# A two-helix minibinder against a MarR family transcriptional regulator

The target is a MarR family transcriptional regulator, one of a large family of bacterial DNA-binding proteins; the chain used here may be one domain of it. The binder is a 75-residue minibinder. Every structure and every verdict on binding below is computed, and none comes from an experiment, so whether any of these designs really binds is unknown.

Target sequence: MRNSTPFSGRYFRRRRPAPEPIKLPKKEDHPDALSKYTGSLVRRAQQRHVAVWLAEVSADITSVQYAALEILHKTPGVNQRQLGDELDVDRSTIADLVARMVRNGLIERSDDLVDKRSYVLFLTAAGKKQLATLRPRVEEVERILTARLTSKESLELRRLLAALLPREGD

Starting design: MRLTRAERREQLERQLETLARIMRIHTRNSGEALADFAARGMSPEELAEQRRQYDRTYDRFDRKYQELLREYEAL

Computed backbone of the complex, before any changes:
């Protein structure tokens, strides 16, 4: 969406368009007041992440469910409580998530006989296949989200975002 | 709540079967994960650390299995 001057209306063309104007000087205006707040920017970035995820990855598998697939791939046999901690979701949320993923055939669970208040979790063959299918699409989401950043800026952004998380000082 | 000897035997049988199944699945899935990480360029040092983590997890299940097996054999 491009905004022109208040009275410049829509541009019509019926022939070869005029040459592109010289690059405009970068506007000196500062971001609006909401841009001063990290939390506002994080919320807006997450809204964009959700939209890109739906377009590029899946309407059926959420980003949190995808994260669960990756964790279970890396750490077979993690229990449900540990998975919830890793995903930073509460006990009822992880229970609902796991039940849904079990029902959909992506993971399997067994009673955790070592930690009796939890379940031991594994990817199924279908879950492994789903992970392999989705992984390149998820990598494309990263490219799309950071397309306006250099590689150094992307790395720094991830470092700074990680610094906001409570797990930095374990 | 107190189980009879027969009820405890049946409970232990189910628990032993559950652990044996968990250990089989863990072996399969961890082996596949190591192969995938190697194919994606994980360093030999990182692979060795991942393997040690898998061995620790397996050993935790195996220790519980052996504990329950001893109890079962004592019934």
């Amino acid at each position: 969406m491009r905004n022109s001057t208040p009275f410049s209306g829509r541009y019509f063309r019926r022939r070869r368009p005029a040459p592109e104007p010289i690059k405009l000087p970068k506007k000196e205006d500062h971001p609006d007041a909401l841009s001063k707040y990290t939390g506002s920017l994080v919320r807006r970035a997450q809204q964009r992440h959700v939209a890109v995820w739906l377009a590029e990855v899946s309407a059926d598998i959420t980003s949190v469910q995808y994260a669960a697939l990756e964790i279970l791939h890396k750490t077979p046999g993690v229990n449900q409580r540990q998975l919830g901690d890793e995903l930073d979701v509460d006990r009822s949320t992880i229970a609902d998530l796991v039940a849904r993923m079990v029902r959909n055939g992506l993971i399997e669970r067994s009673d955790d006989l070592v930690d009796k208040r939890s379940y031991v979790l594994f990817l199924t063959a279908a879950g492994k296949k789903q992970l392999a299918t989705l992984r390149p699409r998820v990598e494309e989401v990263e490219r799309i989200l950071t397309a306006r950043l250099t590689s150094k800026e992307s790395l720094e952004l991830r470092r700074l975002l990680a610094a906001l998380l409570p797990r930095e000082g374990d | 709540m107190r189980l009879t000897r027969a009820e405890r035997r049946e409970q232990l049988e189910r628990q032993l079967e559950t652990l044996a199944r968990i250990m089989r699945i863990h072996t399969r899935n961890s082996g596949e994960a190591l192969a995938d990480f190697a194919a994606r360029g994980m360093s030999p040092e990182e692979l060795a650390e991942q393997r040690r983590q898998y061995d620790r997890t397996y050993d935790r299940f195996d220790r519980k299995y052996q504990e329950l097996l001893r109890e079962y054999e004592a019934l």

In the modelled complex, two binder helices lie against the target, and helix 1 carries most of the contacts. Near its start, Gln15, Thr18 and Leu19 pack on target Leu113. Arg21 pairs with target Glu108 and hydrogen-bonds to Ser110. Ile22 and Ile25 rest on a strand surface that includes target Phe122, while His26 and Asn29 reach target Pro76. Further along, Glu32 pairs with target Lys128, Asp36 with target Arg135, and Ala33 and Phe37 cover target His73. Helix 2 adds Gln50 and Tyr54 at target Lys74, Phe61 at target Val120 and Lys64 at target Val114.

Each variant changes the best design so far, called the incumbent, and is compared with it.

## 1. Lysine 64 to tryptophan

For the binder carrying lysine 64 to tryptophan, the association with the target is predicted to be strongly disfavored relative to the incumbent. In the incumbent, binder Lys64 on helix 2 lies against target Val114, in a loop. With tryptophan there, the model cannot place the complex with confidence, so no new contact can be read. A likely reason is size: the broad aromatic ring may not fit where a slim chain did. The starting design remains the incumbent.

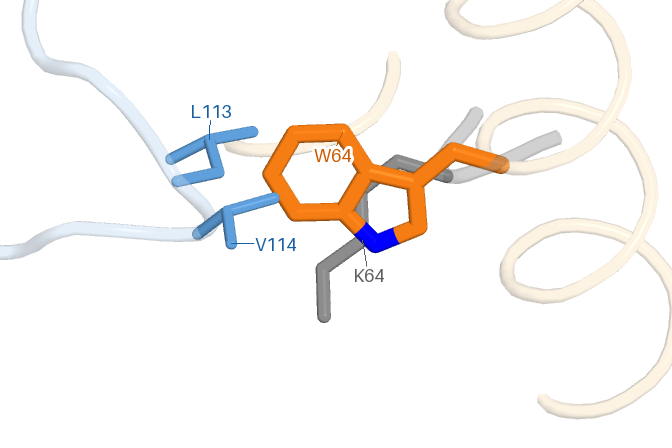
Lysine 64 to tryptophan beside target Leu113 and Val114, with the old side chain in gray, the new one in orange and the target's residues in blue. Each close-up shows one of several predicted models, with close polar atoms joined by dashes; the description keeps to bonds found in a majority of the models.

## 2. Serine 30, arginine 60 and lysine 64, all to phenylalanine

The short version for this triple variant: likely much worse binding. In the incumbent, Ser30 on helix 1 only grazes target Pro76, Arg60 on helix 2 makes slight contact with target Val114, and Lys64 packs against Val114. The variant has no trustworthy modelled pose. Three bulky, greasy rings replace three polar side chains, which may be too much change for this edge, but the mutations come together and none can be singled out. The incumbent stands.

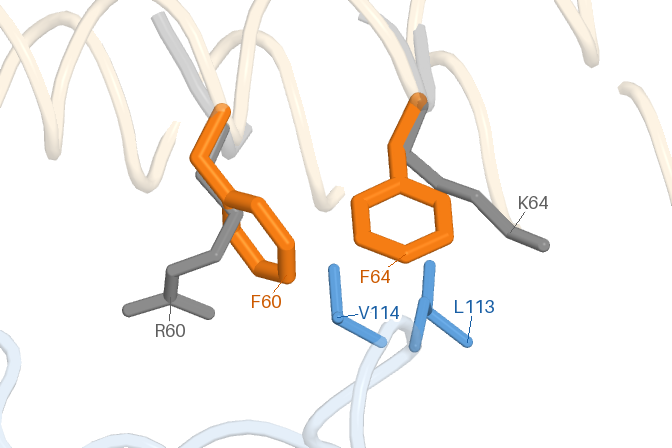
Lysine 64 and arginine 60 to phenylalanine, with target Leu113 and Val114, the variant laid onto the earlier design's pose.

## 3. Isoleucine 22 to phenylalanine

Per the model, isoleucine 22 to phenylalanine probably impairs recognition of the target, and by a large margin. Binder Ile22 sits mid-interface on helix 1, packed against target Ser110, Val120 and Phe122, all on strands. The phenylalanine variant gives no reliable pose. Since both side chains are nonpolar, the larger ring's bulk is the plausible problem. Isoleucine 22 stays.

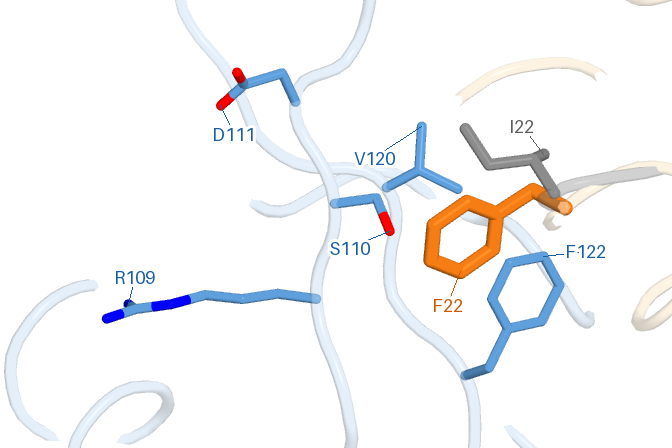
Isoleucine 22 to phenylalanine, with target Arg109, Ser110, Asp111, Val120 and Phe122, the variant laid onto the earlier design's pose.

## 4. Arginine 28 to glutamate, alanine 33 to serine and arginine 60 to lysine

For the binder carrying these three mutations, the association with the target is predicted to be favored over the incumbent. On helix 1, Arg28 had sat near target Lys128, positive beside positive; Glu28 makes no steady contact but removes that clash of charge. Ala33 only packed on target His73, whereas Ser33 also hydrogen-bonds to that residue's side chain and backbone. On helix 2, Lys60 packs on target Val114, which Arg60 hardly met. Eased repulsion and added hydrogen bonds may both help, though the contributions are not separated. All three mutations carry forward in the new incumbent.

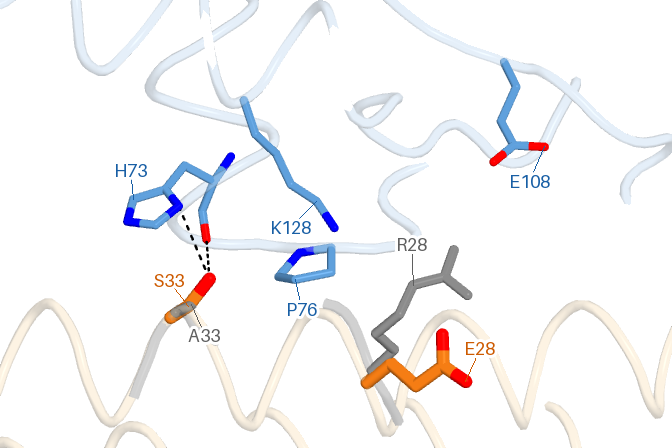
Alanine 33 to serine and arginine 28 to glutamate, with target His73, Pro76, Glu108 and Lys128.

## 5. Isoleucine 25 to lysine, glutamine 50 to tryptophan and tyrosine 54 to aspartate

The short version for this triple variant: likely much worse binding. In the incumbent, Ile25 packs on target Phe122, while Gln50 and Tyr54 on helix 2 both hydrogen-bond to the backbone of target Lys74 and pack on it. In the variant, the binder is modelled in a different pose. Lys25 has no steady contact, Trp50 meets target Ala147 and Arg148, and Asp54 pairs with Arg148. Placing a charge where Ile25 met an aromatic residue may contribute, but the mutations are not tested apart. None is kept.

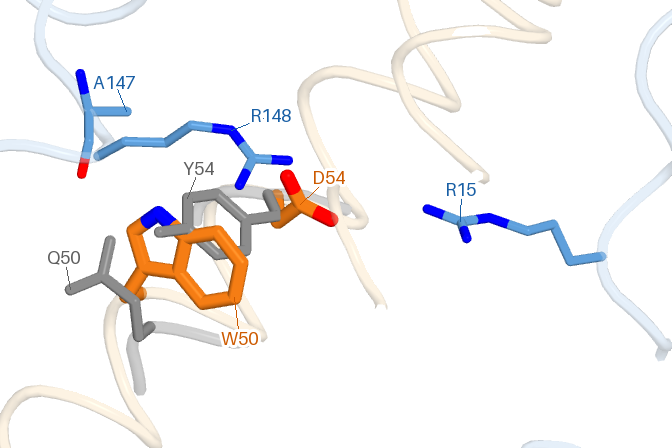
Tyrosine 54 to aspartate and glutamine 50 to tryptophan, with target Arg15, Ala147 and Arg148, the old binder laid onto the new pose.

## 6. Arginine 21 to leucine

Per the model, arginine 21 to leucine probably impairs recognition of the target severely. Binder Arg21, on helix 1, forms a salt bridge with target Glu108 and a hydrogen bond to target Ser110. Leucine can make neither through its side chain, and the variant has no dependable pose. The likely cost is a buried or crowded negative charge on Glu108 left without its partner. Arginine 21 stays in the incumbent.

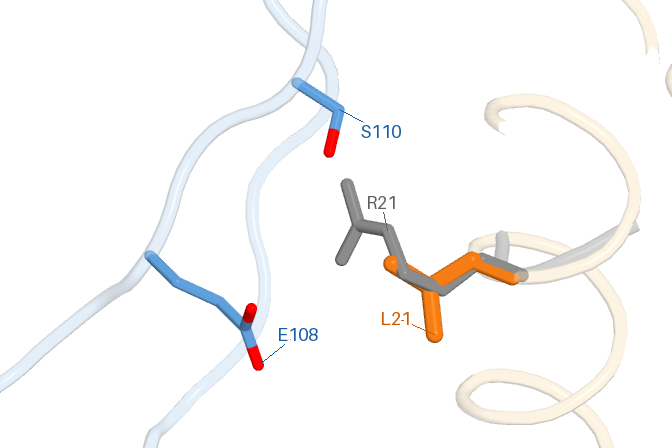
Arginine 21 to leucine, with target Glu108 and Ser110, the variant laid onto the earlier design's pose.

## 7. Lysine 60 to arginine

For the binder carrying lysine 60 to arginine, the association with the target is predicted to be disfavored relative to the incumbent. This restores the starting residue at one position while keeping Glu28 and Ser33. Both Lys60 and Arg60 pack on target Val114, and both are positively charged, so the listed contacts do not explain the drop. Lysine 60 remains.

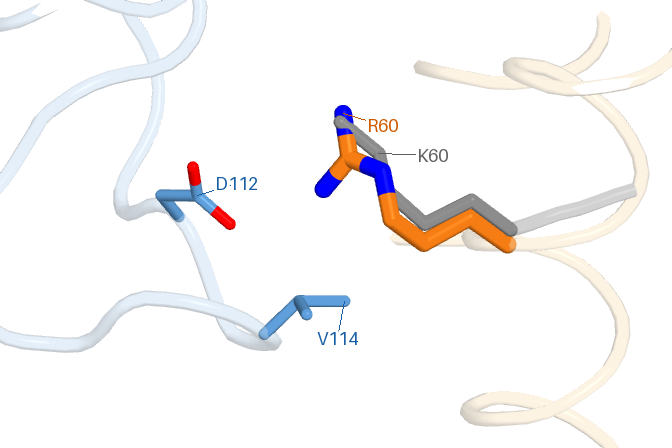
Lysine 60 to arginine, with target Asp112 and Val114.

## 8. Asparagine 29 to glutamine

The short version for asparagine 29 to glutamine: likely better binding. Binder Asn29, on helix 1, packs on target Pro76 and hydrogen-bonds to target Lys128. Gln29 gives up the Lys128 bond but keeps Pro76, adds packing on target Phe122 and hydrogen-bonds to the backbone of target Leu123. The extra length of glutamine, with the same amide group, probably allows this further reach. Glutamine 29 joins the incumbent.

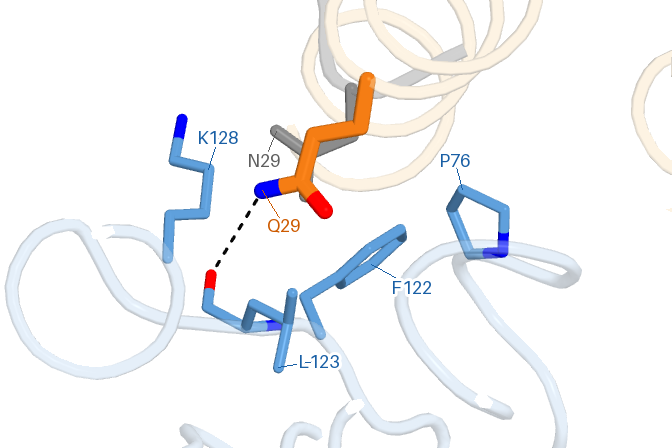
Asparagine 29 to glutamine, with target Pro76, Phe122, Leu123 and Lys128.

## 9. Leucine 19 to tyrosine

Per the model, leucine 19 to tyrosine probably impairs recognition of the target. Binder Leu19, near the start of helix 1, packs on target Leu113. Tyr19 keeps that packing and gains a hydrogen bond to the backbone of target Val114. Across on helix 2, however, Lys60 loses its packing on Val114 and Lys64 its packing on Leu113. The bulkier ring may crowd these neighbors, outweighing the new bond. Leucine 19 stays.

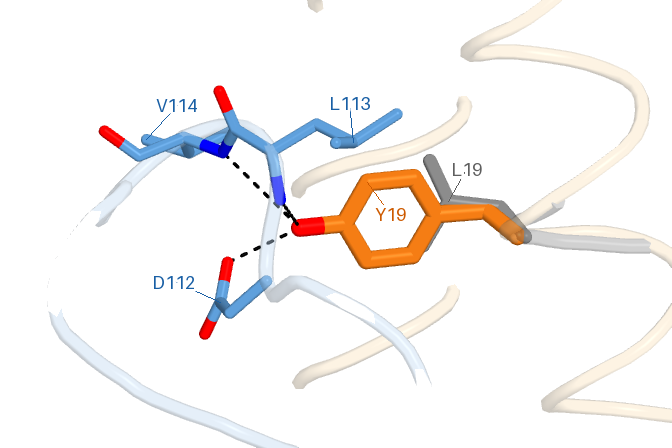
Leucine 19 to tyrosine, with target Asp112, Leu113 and Val114.

## 10. Arginine 40 to tyrosine

For the binder carrying arginine 40 to tyrosine, the association with the target is predicted to be on par with the incumbent. Binder Arg40, near the end of helix 1, packs on target Arg135 despite their like charges. Tyr40 still packs there without the repulsion, while Gln50 on helix 2 loses its packing on target Lys74. These small changes may offset each other. Arginine 40 is retained.

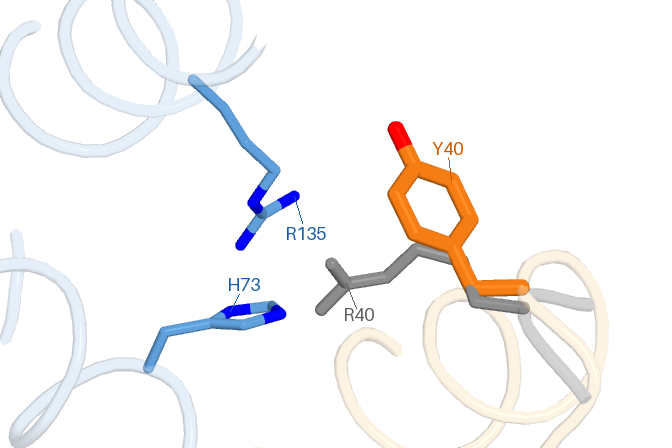
Arginine 40 to tyrosine, with target His73 and Arg135.

## 11. Isoleucine 22 to phenylalanine, alanine 48 to glutamate and lysine 64 to valine

The short version for this triple variant: likely much worse binding. In the incumbent, Ile22 packs on target Ser110, Val120 and Phe122, Ala48 on helix 2 has no steady contact, and Lys64 packs on target Leu113 and Val114. The variant yields no confident placement. Phenylalanine 22 is a plausible cause, since it fared just as poorly alone in the starting design, but the parts played by Glu48 and Val64 remain unknown. The incumbent is unchanged.

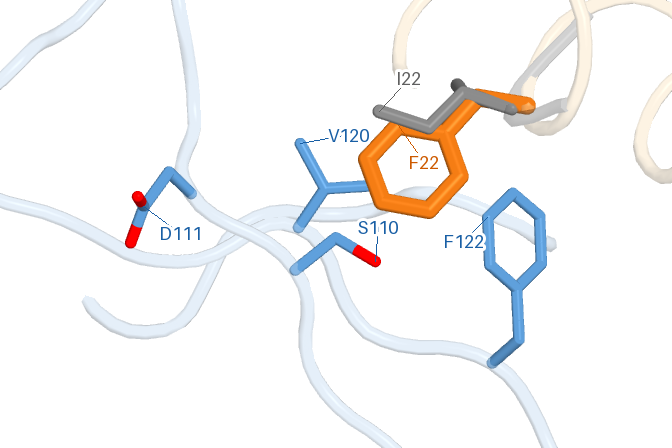
Isoleucine 22 to phenylalanine, with target Ser110, Asp111, Val120 and Phe122, the variant laid onto the earlier design's pose.

## 12. Isoleucine 22 to glutamine

Per the model, isoleucine 22 to glutamine probably enhances recognition of the target. Ile22 offers only packing, on target Ser110, Val120 and Phe122. Gln22 still packs on Val120 and Phe122, and adds hydrogen bonds to Ser110 and to the backbone of target Asp111. The likely gain is that its polar end satisfies polar groups on the strands while the rest of the chain still covers the greasy ones. Glutamine 22 enters the incumbent.

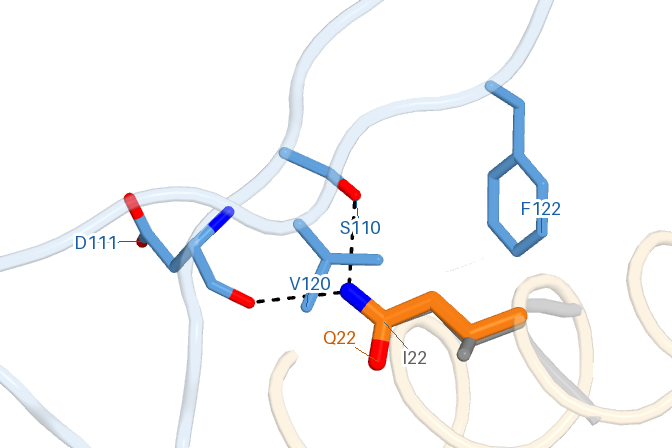
Isoleucine 22 to glutamine, with target Ser110, Asp111, Val120 and Phe122.

## 13. Glutamine 50 to isoleucine

For the binder carrying glutamine 50 to isoleucine, the association with the target is predicted to be on par with the incumbent. Binder Gln50, on helix 2, packs on target Lys74 and hydrogen-bonds to its backbone; Ile50 has no steady contact with the target. Losing both interactions at no evident cost suggests that they contribute little. Glutamine 50 is retained.

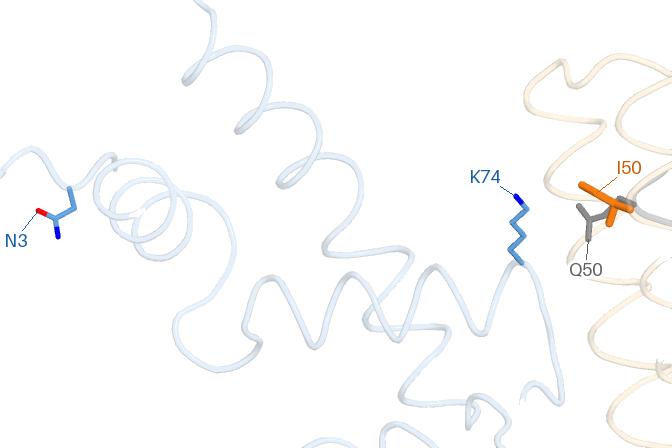
Glutamine 50 to isoleucine, with target Asn3 and Lys74.

## 14. Leucine 19 to methionine

The short version for leucine 19 to methionine: likely much worse binding. Leu19 packs on target Leu113, but in the variant the binder moves to a different modelled pose, where Met19 packs on target Ala51 and Leu54. Both side chains are nonpolar and similar in size, so the contacts show the shift without explaining it. Leucine 19 stays.

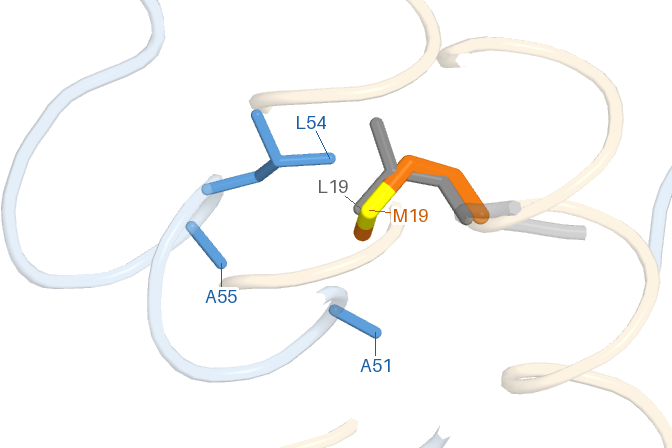
Leucine 19 to methionine, with target Ala51, Leu54 and Ala55, the old binder laid onto the new pose.

## 15. Glutamine 22 to methionine

Per the model, glutamine 22 to methionine probably impairs recognition of the target, again by a large margin. Gln22 hydrogen-bonds to target Ser110 and the backbone of Asp111 while packing on Val120 and Phe122. Methionine is of similar length but cannot replace those bonds, and the pose is no longer confident. Their loss may matter, yet it cannot be the whole story, because the nonpolar Ile22 was accepted earlier. Glutamine 22 stays.

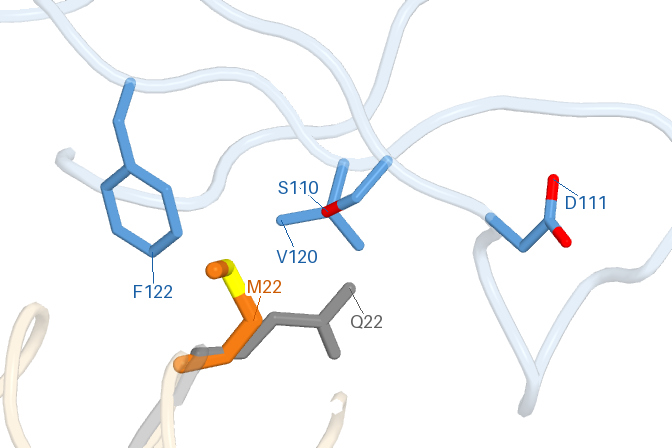
Glutamine 22 to methionine, with target Ser110, Asp111, Val120 and Phe122, the variant laid onto the earlier design's pose.

## 16. Glutamine 29 to glutamate

For the binder carrying glutamine 29 to glutamate, the association with the target is predicted to be strongly disfavored relative to the incumbent. Gln29 packs on target Pro76 and Phe122 and hydrogen-bonds to the backbone of Leu123. Glu29 instead pairs with target Arg148 in a different modelled pose. The two side chains are nearly the same size, so the added negative charge is the likely cause. Glutamine 29 stays.

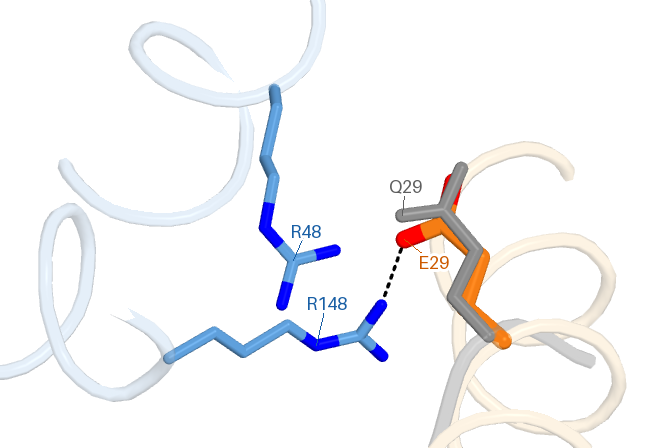
Glutamine 29 to glutamate, with target Arg48 and Arg148, the old binder laid onto the new pose.

## The best design

The best design is the incumbent from variant 12. It differs from the starting design by glutamine 22, glutamate 28, glutamine 29, serine 33 and lysine 60, and is predicted to bind far better than that start, with a confidently modelled interface.

Final design: MRLTRAERREQLERQLETLARQMRIHTEQSGESLADFAARGMSPEELAEQRRQYDRTYDKFDRKYQELLREYEAL

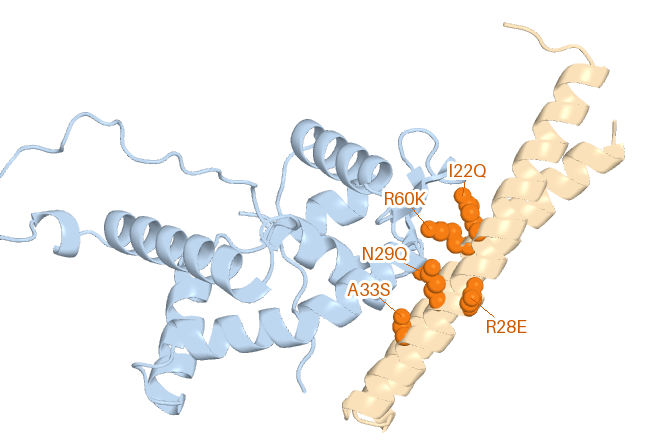
The whole final complex, with the target in pale blue, the binder in pale orange and the side chains that differ from the start as orange spheres.

## What this target wants from a binder

The predictions favor a helix 1 that matches the target's mixed surface point by point. Position 21 needs a positive side chain for target Glu108; leucine there is heavily penalized. Position 22 favors glutamine, which combines packing on Val120 and Phe122 with hydrogen bonds to Ser110 and Asp111. Isoleucine is workable, but phenylalanine and methionine are not favored. Position 29 wants a neutral amide, with glutamine better than the shorter asparagine and the charged glutamate best avoided.

Position 19 favors leucine against target Leu113; tyrosine and even methionine score as losses. Serine 33, which hydrogen-bonds to target His73, and glutamate 28, which avoids a positive charge near Lys128, arrived together with lysine 60, so their separate value is uncertain. Glu32 and Asp36 pair with target Lys128 and Arg135 throughout the improving designs, though neither was tested.

On helix 2, position 60 favors lysine over arginine, for reasons the contacts do not reveal. Position 64 is best left as lysine: tryptophan alone is strongly disfavored, while phenylalanine and valine failed only in combinations. Positions 40 and 50 look more forgiving, since tyrosine 40 and isoleucine 50 change little. Tryptophan 50, lysine 25 and aspartate 54 appeared only together, in a poor variant, so caution there is sensible but unproven. Overall, the predictions favor side chains that pair polar with polar and opposite charges with each other, and they warn against adding bulk at positions 19, 22 and 64.